# A minibinder interface on a Streptomyces proline dehydrogenase

The target is a protein annotated as a proline dehydrogenase from an unclassified Streptomyces, and the sequence used may be a single domain of it. The site runs along one target helix, with a hydrophobic middle and polar ends, and extends onto neighbouring loops.

Target sequence: MNLTTTAAICSSTGVLAAAVVTLRHNRRVFAWNRRNRLTDDAAKDLDDVDRYLKDVHELLCRFAQKPSTAADLGPLRTLRHVIEGYAGRPGVLRTELQDIVARCDAYLGTALKSPVSGPRSDLMVAAMEQEQARTRLAASVSGAQQRVRTLRRP

Starting binder, 64 residues: NEKFEEFKKSAKEFLEEFFEENEDEELSMEEFFKFQKKFRDLKKEYKDVDQEEIFEYLKELLKA

Predicted starting complex, target first:
């Protein structure tokens, strides 16, 4: 082999190596940009869910302190609907949010009709059922809030 | 266990207070909420007892 043939082979190899490095770099940058957008969306969803969980927690604390009116239940129904939207998506909290929706429905189903009437013992059972449903929902909300705090830690 | 037997005694006393005063009258919303608060306090006092057993025992007493 002469020097011209050797130089031609080396030059062609260098051009192919540079093309491969360039293609690998471009694929890395594209994958990195895509991953960063997905991470940002997940972080936003986590922030939104955290806000809604706090709102539910505050409502349940309020219901534990004072008799509720029908107007007081409206905000919980609204939050239940919003959380159901997130529970329908794939995500790290899907199971927790599905449980919260189910327990919201159980708690809302214990609401007394107006006027409050019936045998005294039946109303006492209803009072315990409502309080038990509130406590179960509060526990699920607290557990989900703990998961959010864990997921946010560096 | 021994804690559950202690709870059963307290539960009967707790419910008798609410039954004996006004058995024939409907439960007011004030009494409803007061009962819920006392039920919460009872569960807190007996937190070492299975909370579902507490609920079911009280429900059985109320339906007896």
């Amino acid at each position: 082999m002469n020097l011209t043939t050797t130089a031609a082979i080396c030059s062609s190899t260098g051009v192919l190596a540079a093309a491969v490095v360039t293609l690998r770099h471009n694929r890395r940058v594209f994958a990195w940009n895509r991953r960063n957008r997905l991470t940002d969306d997940a972080a936003k969803d986590l922030d939104d869910v955290d806000r809604y969980l706090k709102d539910v927690h505050e409502l349940l604390c309020r219901f534990a302190q004072k008799p509720s009116t029908a107007a007081d239940l409206g905000p919980l129904r609204t939050l239940r609907h919003v959380i159901e939207g997130y529970a329908g998506r794939p995500g790290v909290l899907r199971t927790e949010l599905q449980d919260i929706v189910a327990r919201c429905d159980a708690y809302l189903g214990t609401a007394l009709k107006s006027p409050v009437s019936g045998p005294r013992s039946d109303l006492m059972v209803a009072a315990m059922e409502q309080e038990q449903a509130r406590t179960r929902l509060a526990a699920s909300v607290s557990g989900a809030q703990q998961r959010v705090r864990t997921l946010r830690r560096p | 266990n021994e804690k559950f037997e202690e709870f059963k005694k307290s539960a009967k006393e707790f419910l008798e207070e609410f039954f004996e005063e006004n058995e024939d009258e409907e439960l007011s919303m004030e009494e409803f909420f007061k009962f819920q608060k006392k039920f919460r306090d009872l569960k807190k006092e007996y937190k070492d007892v299975d909370q579902e057993e507490i609920f079911e025992y009280l429900k059985e007493l109320l339906k007896a």

All structures and binding effects described here are computed, and none has been measured.

In the starting model, the binder's second and third helices cover target Met124, Ala127 and Met128. The second helix also reaches target Ala64 to Pro67, and the loop before it lies beside target Arg120. Each variant is built on the best design so far, called the parent, and compared with it. Changes are always in the binder.

## The face over the target helix

The first variant combines Glu23→Ala, Phe39→Met and Arg40→Lys. In the parent, Glu23 grazes target Arg120, and Phe39 rests against target Met128 and Glu131. Arg40 hydrogen-bonds to the backbone of target Ala64 and forms a salt bridge with target Glu131, close to the like charge of target Arg134. Predicted affinity falls sharply, and the parent is kept. The variant has no reliable bound structure. Loss of the aromatic ring or of arginine's reach may be responsible, but the effects cannot be separated.

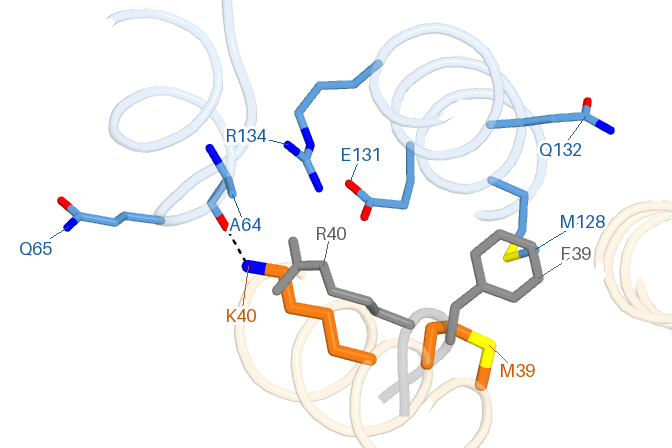
Arg40→Lys and Phe39→Met, with old side chains in gray, new ones in orange, and target residues including Ala64, Met128 and Glu131 in blue. Dashes in these pictures mark polar contacts in a single prediction; the text counts only contacts that most of the models share.

The next variant carries Phe32→Trp, Phe55→His and Leu58→Val. Phe32 sits against target Leu112, Ala126 and Ala127, Phe55 against target Met128, Glu129 and Gln132, and Leu58 against target Met128. The modelled interaction is about as strong as before, so the parent stays. Trp32 adds a hydrogen bond to target Gln130, His55 bonds to target Glu129 and Gln132, and Val58 still reaches Met128. Losses elsewhere, including the bond from binder Lys43 to target Gln132, may offset these gains.

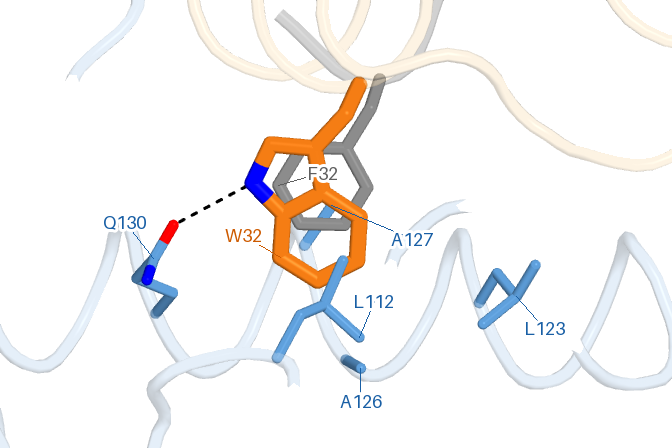
Phe32→Trp among target Leu112, Leu123, Ala126, Ala127 and Gln130.

Gln36→Tyr replaces a residue in the middle of the second helix that hydrogen-bonds to target Gln130 and the backbone of target Ala127. The modelled interaction gets much weaker, and the change is dropped. The tyrosine lies against target Gln65, Lys66 and Pro67 and bonds to target Glu131, while the original bonds disappear. The ring probably cannot fit where the slimmer amide meets the target helix.

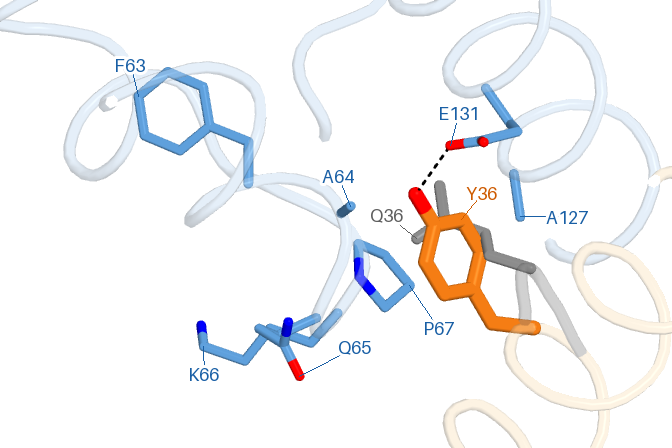
Gln36→Tyr with target Phe63 to Pro67, Ala127 and Glu131.

Phe32→Met, Phe35→Asn and Arg40→Lys are tested together. Phe32 lies by target Leu112 and Ala127, Phe35 covers target Met124 and Met128, and Arg40 links target Ala64 and Glu131. There is a large fall in predicted affinity, leaving the parent in place, and the model cannot position the variant with confidence. A polar asparagine is plausibly a poor partner for methionines. Arg40→Lys is also suspect because it recurs from the first variant, though neither case isolates it.

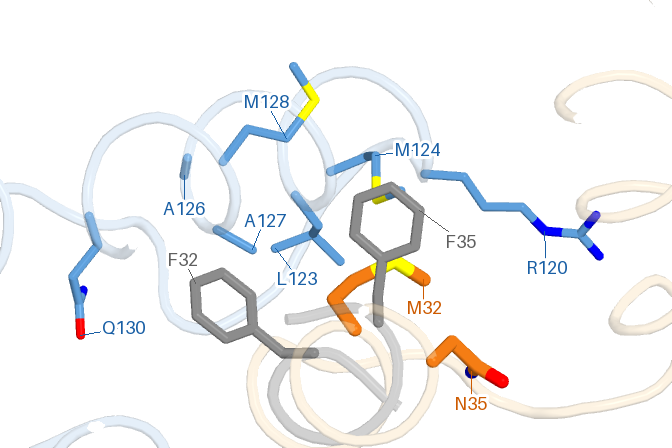
Phe32→Met and Phe35→Asn with target residues including Leu123, Met124, Ala127 and Met128.

## The methionine patch and flanking loops

Phe33→Thr removes a ring that lies along target Ala64 to Pro67. Predicted affinity holds level, and the change is not adopted. Threonine only brushes this segment, while binder Phe32 picks up contact with target Pro67. Either the ring contributes little or its neighbour compensates.

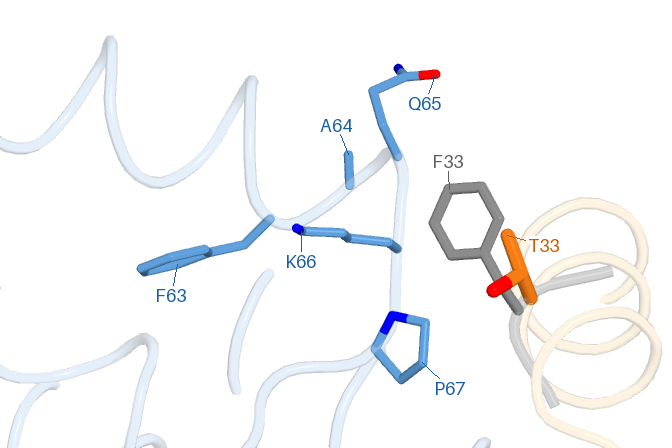
Phe33→Thr beside target Phe63 to Pro67.

On the third helix, Leu62→Tyr enlarges a side chain that touches target Met124, Val125 and Met128. The modelled interaction is essentially unchanged, and leucine stays. Tyrosine keeps both methionines but gives up Val125, which suggests room for a ring without a reward for it.

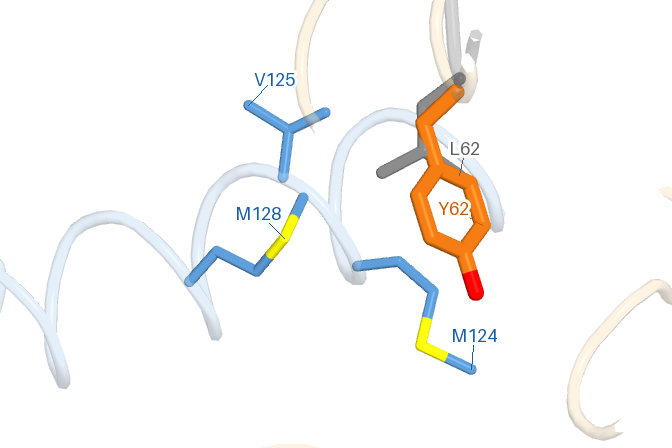
Leu62→Tyr with target Met124, Val125 and Met128.

Phe33→Gln puts a flexible amide in place of the ring on target Ala64 to Pro67. Predicted affinity stays near that of the parent, which is retained. Glutamine lies along target Gln65 to Pro67 and hydrogen-bonds to the Gln65 backbone. With phenylalanine, threonine and glutamine performing alike, this position appears permissive.

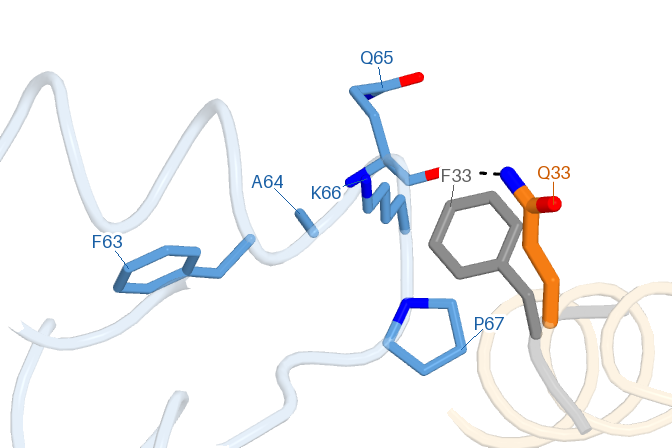
Phe33→Gln beside target Phe63 to Pro67.

In the binder loop, Glu23→Leu replaces an acid that has only glancing contact with target Arg120. The modelled interaction is neither stronger nor weaker, so the parent stands. Leucine finds no lasting partner on the target. The glutamate thus seems dispensable, which points to the changes at 39 and 40 as the likelier cause of the first variant's decline.

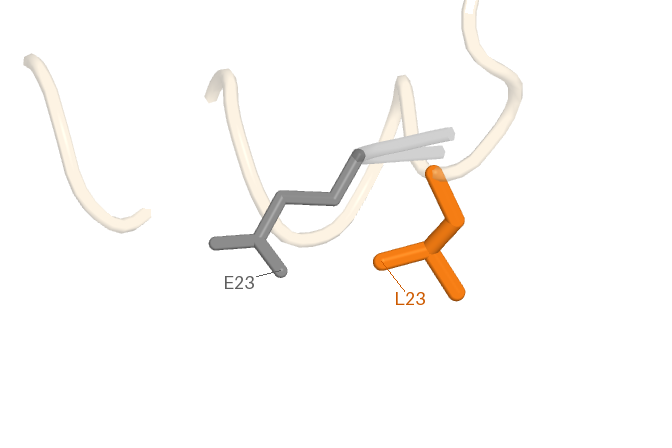
Glu23→Leu, with the old binder laid onto the new pose and no target residue near enough to draw.

Phe35→Pro alters the second helix where it covers target Met124 and Met128. Predicted affinity falls steeply, and the variant is discarded. Proline reaches only Met124, and binder Leu27 loses its contacts with target Arg120 and Met124. Because proline lacks the backbone NH that a helix uses for hydrogen bonding, it probably distorts this segment as well as shrinking its hydrophobic surface.

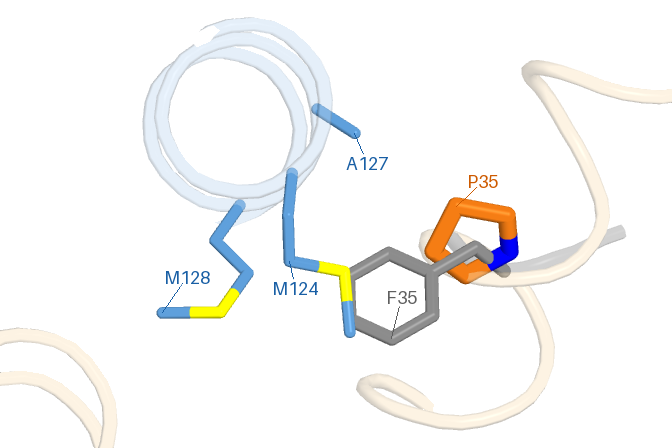
Phe35→Pro with target Met124, Ala127 and Met128.

Near the start of the second helix, Met29→Arg puts a charge where methionine meets target Leu112 and Val116. Little happens to predicted affinity, and methionine is kept. Arginine merely skims target Thr69 and Val116, so the original packing on these loops seems to add little.

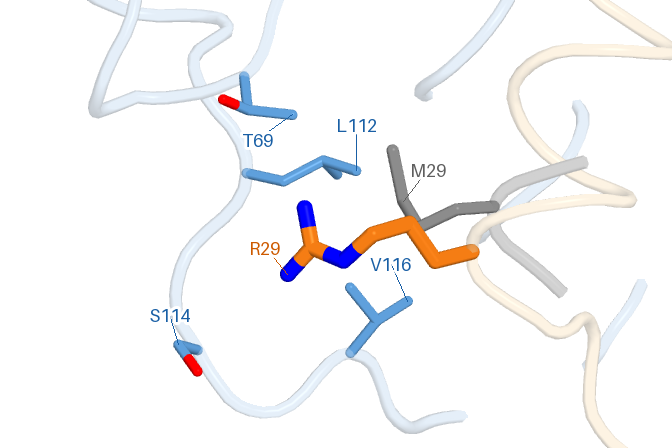
Met29→Arg near target Thr69, Leu112, Ser114 and Val116.

## Polar contacts along the second helix

Phe39→Tyr adds a hydroxyl to the ring that rests on target Met128 and Glu131. Predicted affinity rises, and this variant becomes the parent. Tyr39 preserves that packing and hydrogen-bonds to target Gln132. The position lies where the hydrophobic patch gives way to polar residues, and tyrosine likely suits it by serving both surfaces.

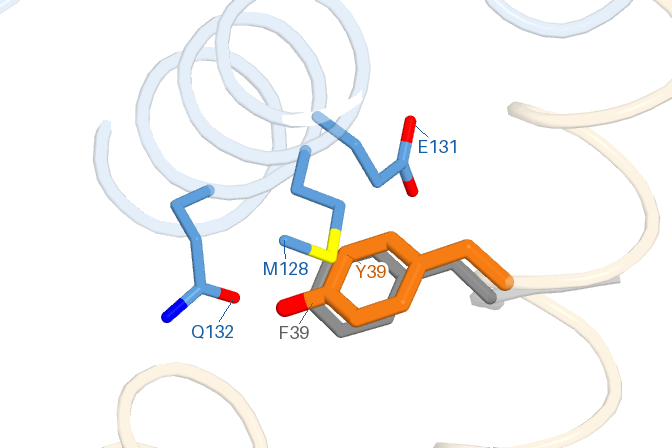
Phe39→Tyr with target Met128, Glu131 and Gln132.

Glu31→Lys reverses the charge of a residue that forms a salt bridge with target Arg120. The modelled interaction keeps about the same strength, and the Tyr39 parent continues. Lysine makes no persistent target contact. The salt bridge evidently matters little, perhaps because water competes for charges at the rim.

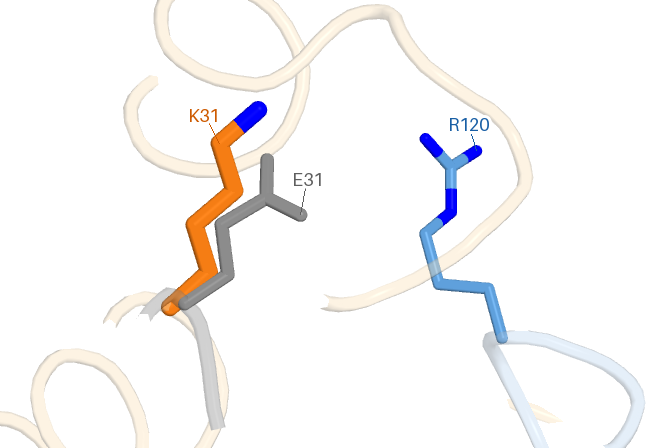
Glu31→Lys near target Arg120.

Gln36→Glu swaps an amide for a similarly shaped acid. In the parent, Gln36 bonds to target Gln130 and the Ala127 backbone and touches target Glu131. A much weaker modelled interaction results, so glutamine stays. Glutamate bonds to the Glu131 backbone instead, with its charge close to that residue's own, and binder Tyr39 and Lys43 lose their bonds to target Gln132. Repulsion probably contributes, and a carboxylate cannot donate a hydrogen bond to a backbone carbonyl. As with tyrosine here, new contacts do not seem to replace the original pattern.

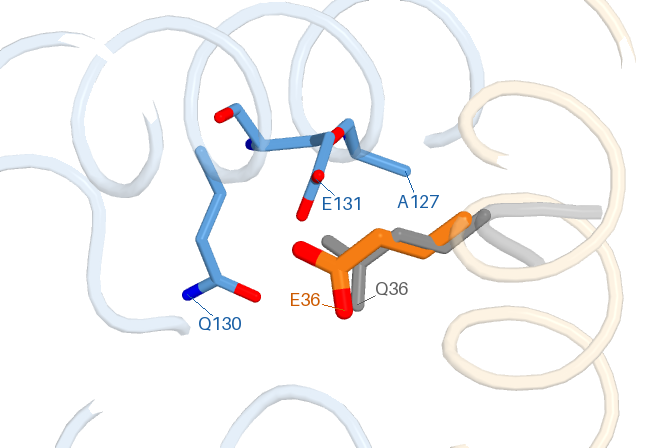
Gln36→Glu with target Ala127, Gln130 and Glu131.

## The hydrophobic centre and its rim

Phe32→Leu, Phe35→Val and Phe55→Leu exchange rings for smaller aliphatic groups. Phe32 contacts target Leu112, Ala126 and Ala127; Phe35 covers target Met124, Ala127 and Met128; and Phe55 meets target Met128, Glu129 and Gln132. The modelled interaction gets stronger, and all three changes join Tyr39 in the parent.

Leu32 now nestles against target Val116, Leu123 and Ala127, Val35 spans both methionines, and Leu55 retains target Met128 and Gln132. Binder Lys59 gains a salt bridge to target Glu129, while binder Glu31 loses its bridge to target Arg120. Smaller hydrophobic side chains may let the helices seat better, although no single change can be credited. Position 35 apparently needs no ring, so polarity and backbone distortion remain more plausible than size as the drawbacks of asparagine and proline.

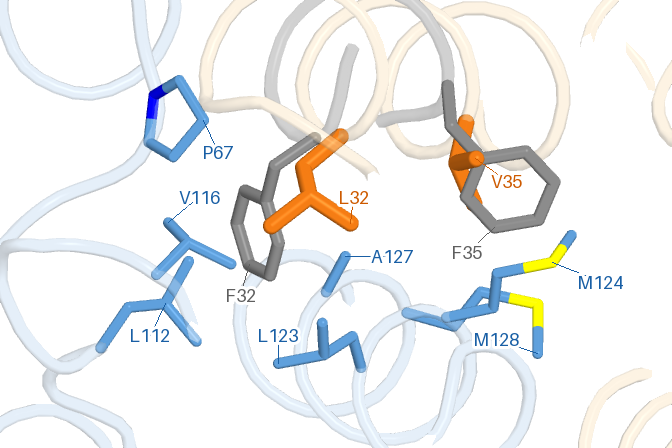
Phe32→Leu and Phe35→Val with target residues including Val116, Leu123, Met124, Ala127 and Met128.

Leu62→Phe changes a residue that in this parent touches target Met124 and Val125. Predicted affinity is about the same, and leucine remains. The ring contacts target Met124 and Met128, as tyrosine does, apparently an even trade of one hydrophobic partner for another.

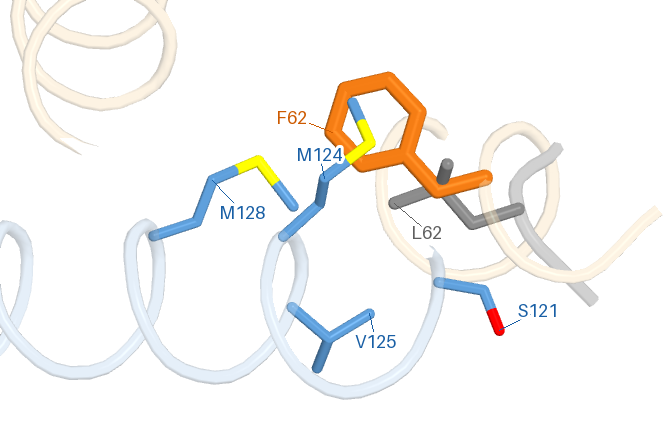
Leu62→Phe with target Ser121, Met124, Val125 and Met128.

Asp24→Ser removes a charge from a loop residue that scarcely reaches target Arg120. The modelled interaction shows no clear shift, and the parent is kept. A backbone hydrogen bond forms between Ser24 and Arg120, but it seems to count for little, like the salt bridge to the same arginine.

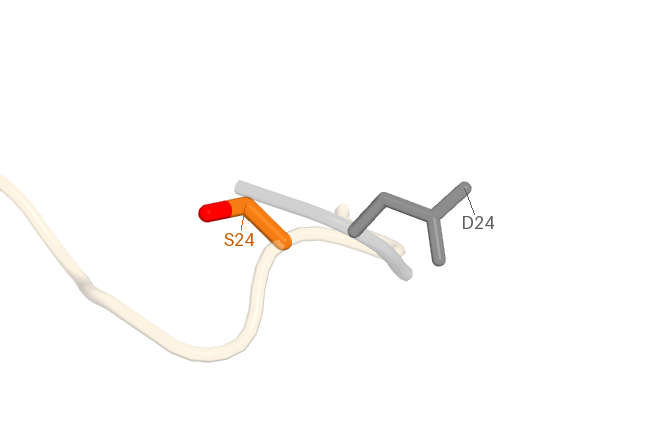
Asp24→Ser, with no target residue close enough to be shown.

Another variant brings together Gln36→Tyr, Gln51→Glu and Leu62→Ile. Gln36 bonds to target Gln130 and the Ala127 backbone, Gln51 lightly touches target Gln132, and Leu62 lies on target Met124 and Val125. Predicted affinity falls, and none of the changes is carried forward. Tyr36 bonds to target Glu131 and the backbone of target Phe63, Glu51 stays at the margin, and Ile62 meets target Ser121, Met124 and Met128. Tyr36 is the likeliest cause, since it again forfeits the glutamine's bonds and is harmful alone in the starting design.

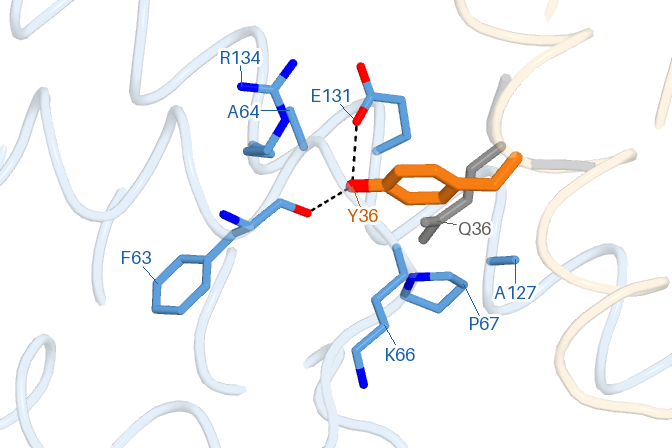
Gln36→Tyr with target residues including Phe63, Pro67, Ala127 and Glu131.

Lys63→Tyr replaces a third-helix residue that has no stable contact with the target. Predicted affinity rises, and the change is adopted. Tyr63 lies against target Ser121, Asp122 and Val125 and hydrogen-bonds to Asp122, while binder Leu62 gains a backbone hydrogen bond to target Ser121. The benefit probably comes from extending the interface, with a ring to cover the valine and a hydroxyl to pair with the acid.

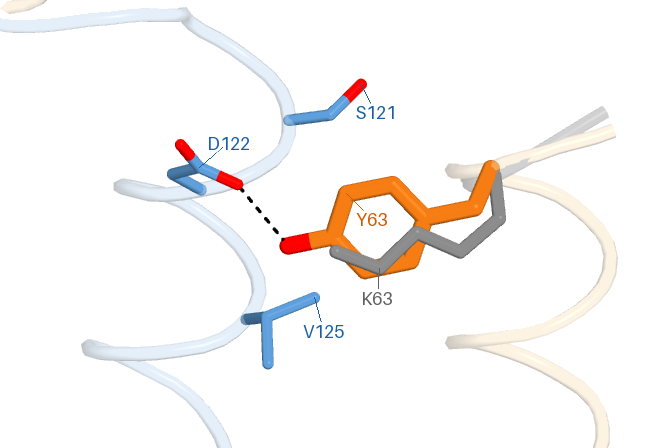
Lys63→Tyr with target Ser121, Asp122 and Val125.

## The whole interface

The best design carries Phe32→Leu, Phe35→Val, Phe39→Tyr, Phe55→Leu and Lys63→Tyr. Its predicted affinity is far above that of the starting binder, and its interface is modelled with confidence.

Best design: NEKFEEFKKSAKEFLEEFFEENEDEELSMEELFKVQKKYRDLKKEYKDVDQEEILEYLKELLYA

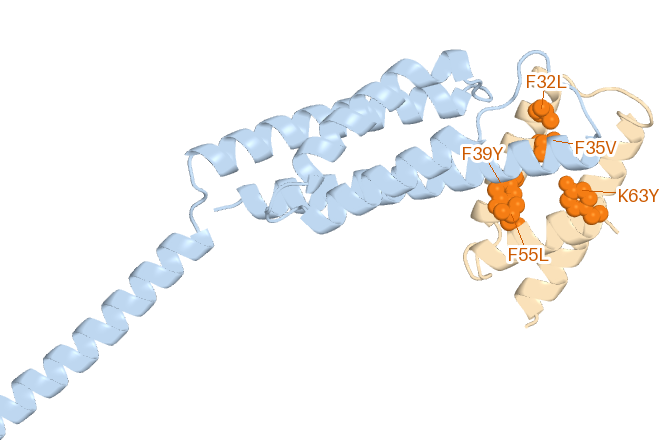
The whole final complex, with the target in pale blue, the binder in pale orange and side chains that differ from the start as orange spheres.

The predictions favor a hydrophobic binder face over target Leu123, Met124, Ala127 and Met128. Leucine, valine and leucine at binder positions 32, 35 and 55 do better as a set than phenylalanines. Where the patch meets polar surface, the models prefer tyrosine at binder positions 39 and 63, each combining packing with a hydrogen bond, to target Gln132 and Asp122 respectively. They also favor glutamine at binder position 36, bonded to target Gln130 and the Ala127 backbone. Binder Arg40, which pairs with target Glu131, is prudent to keep, although it is never changed alone.

Binder positions 23, 24, 29, 31, 33 and 62 accept the substitutions tried with little predicted gain or loss. The predictions argue against tyrosine or an acid at 36 and proline at 35 and, less certainly, against asparagine at 35, methionine at 39 and lysine at 40.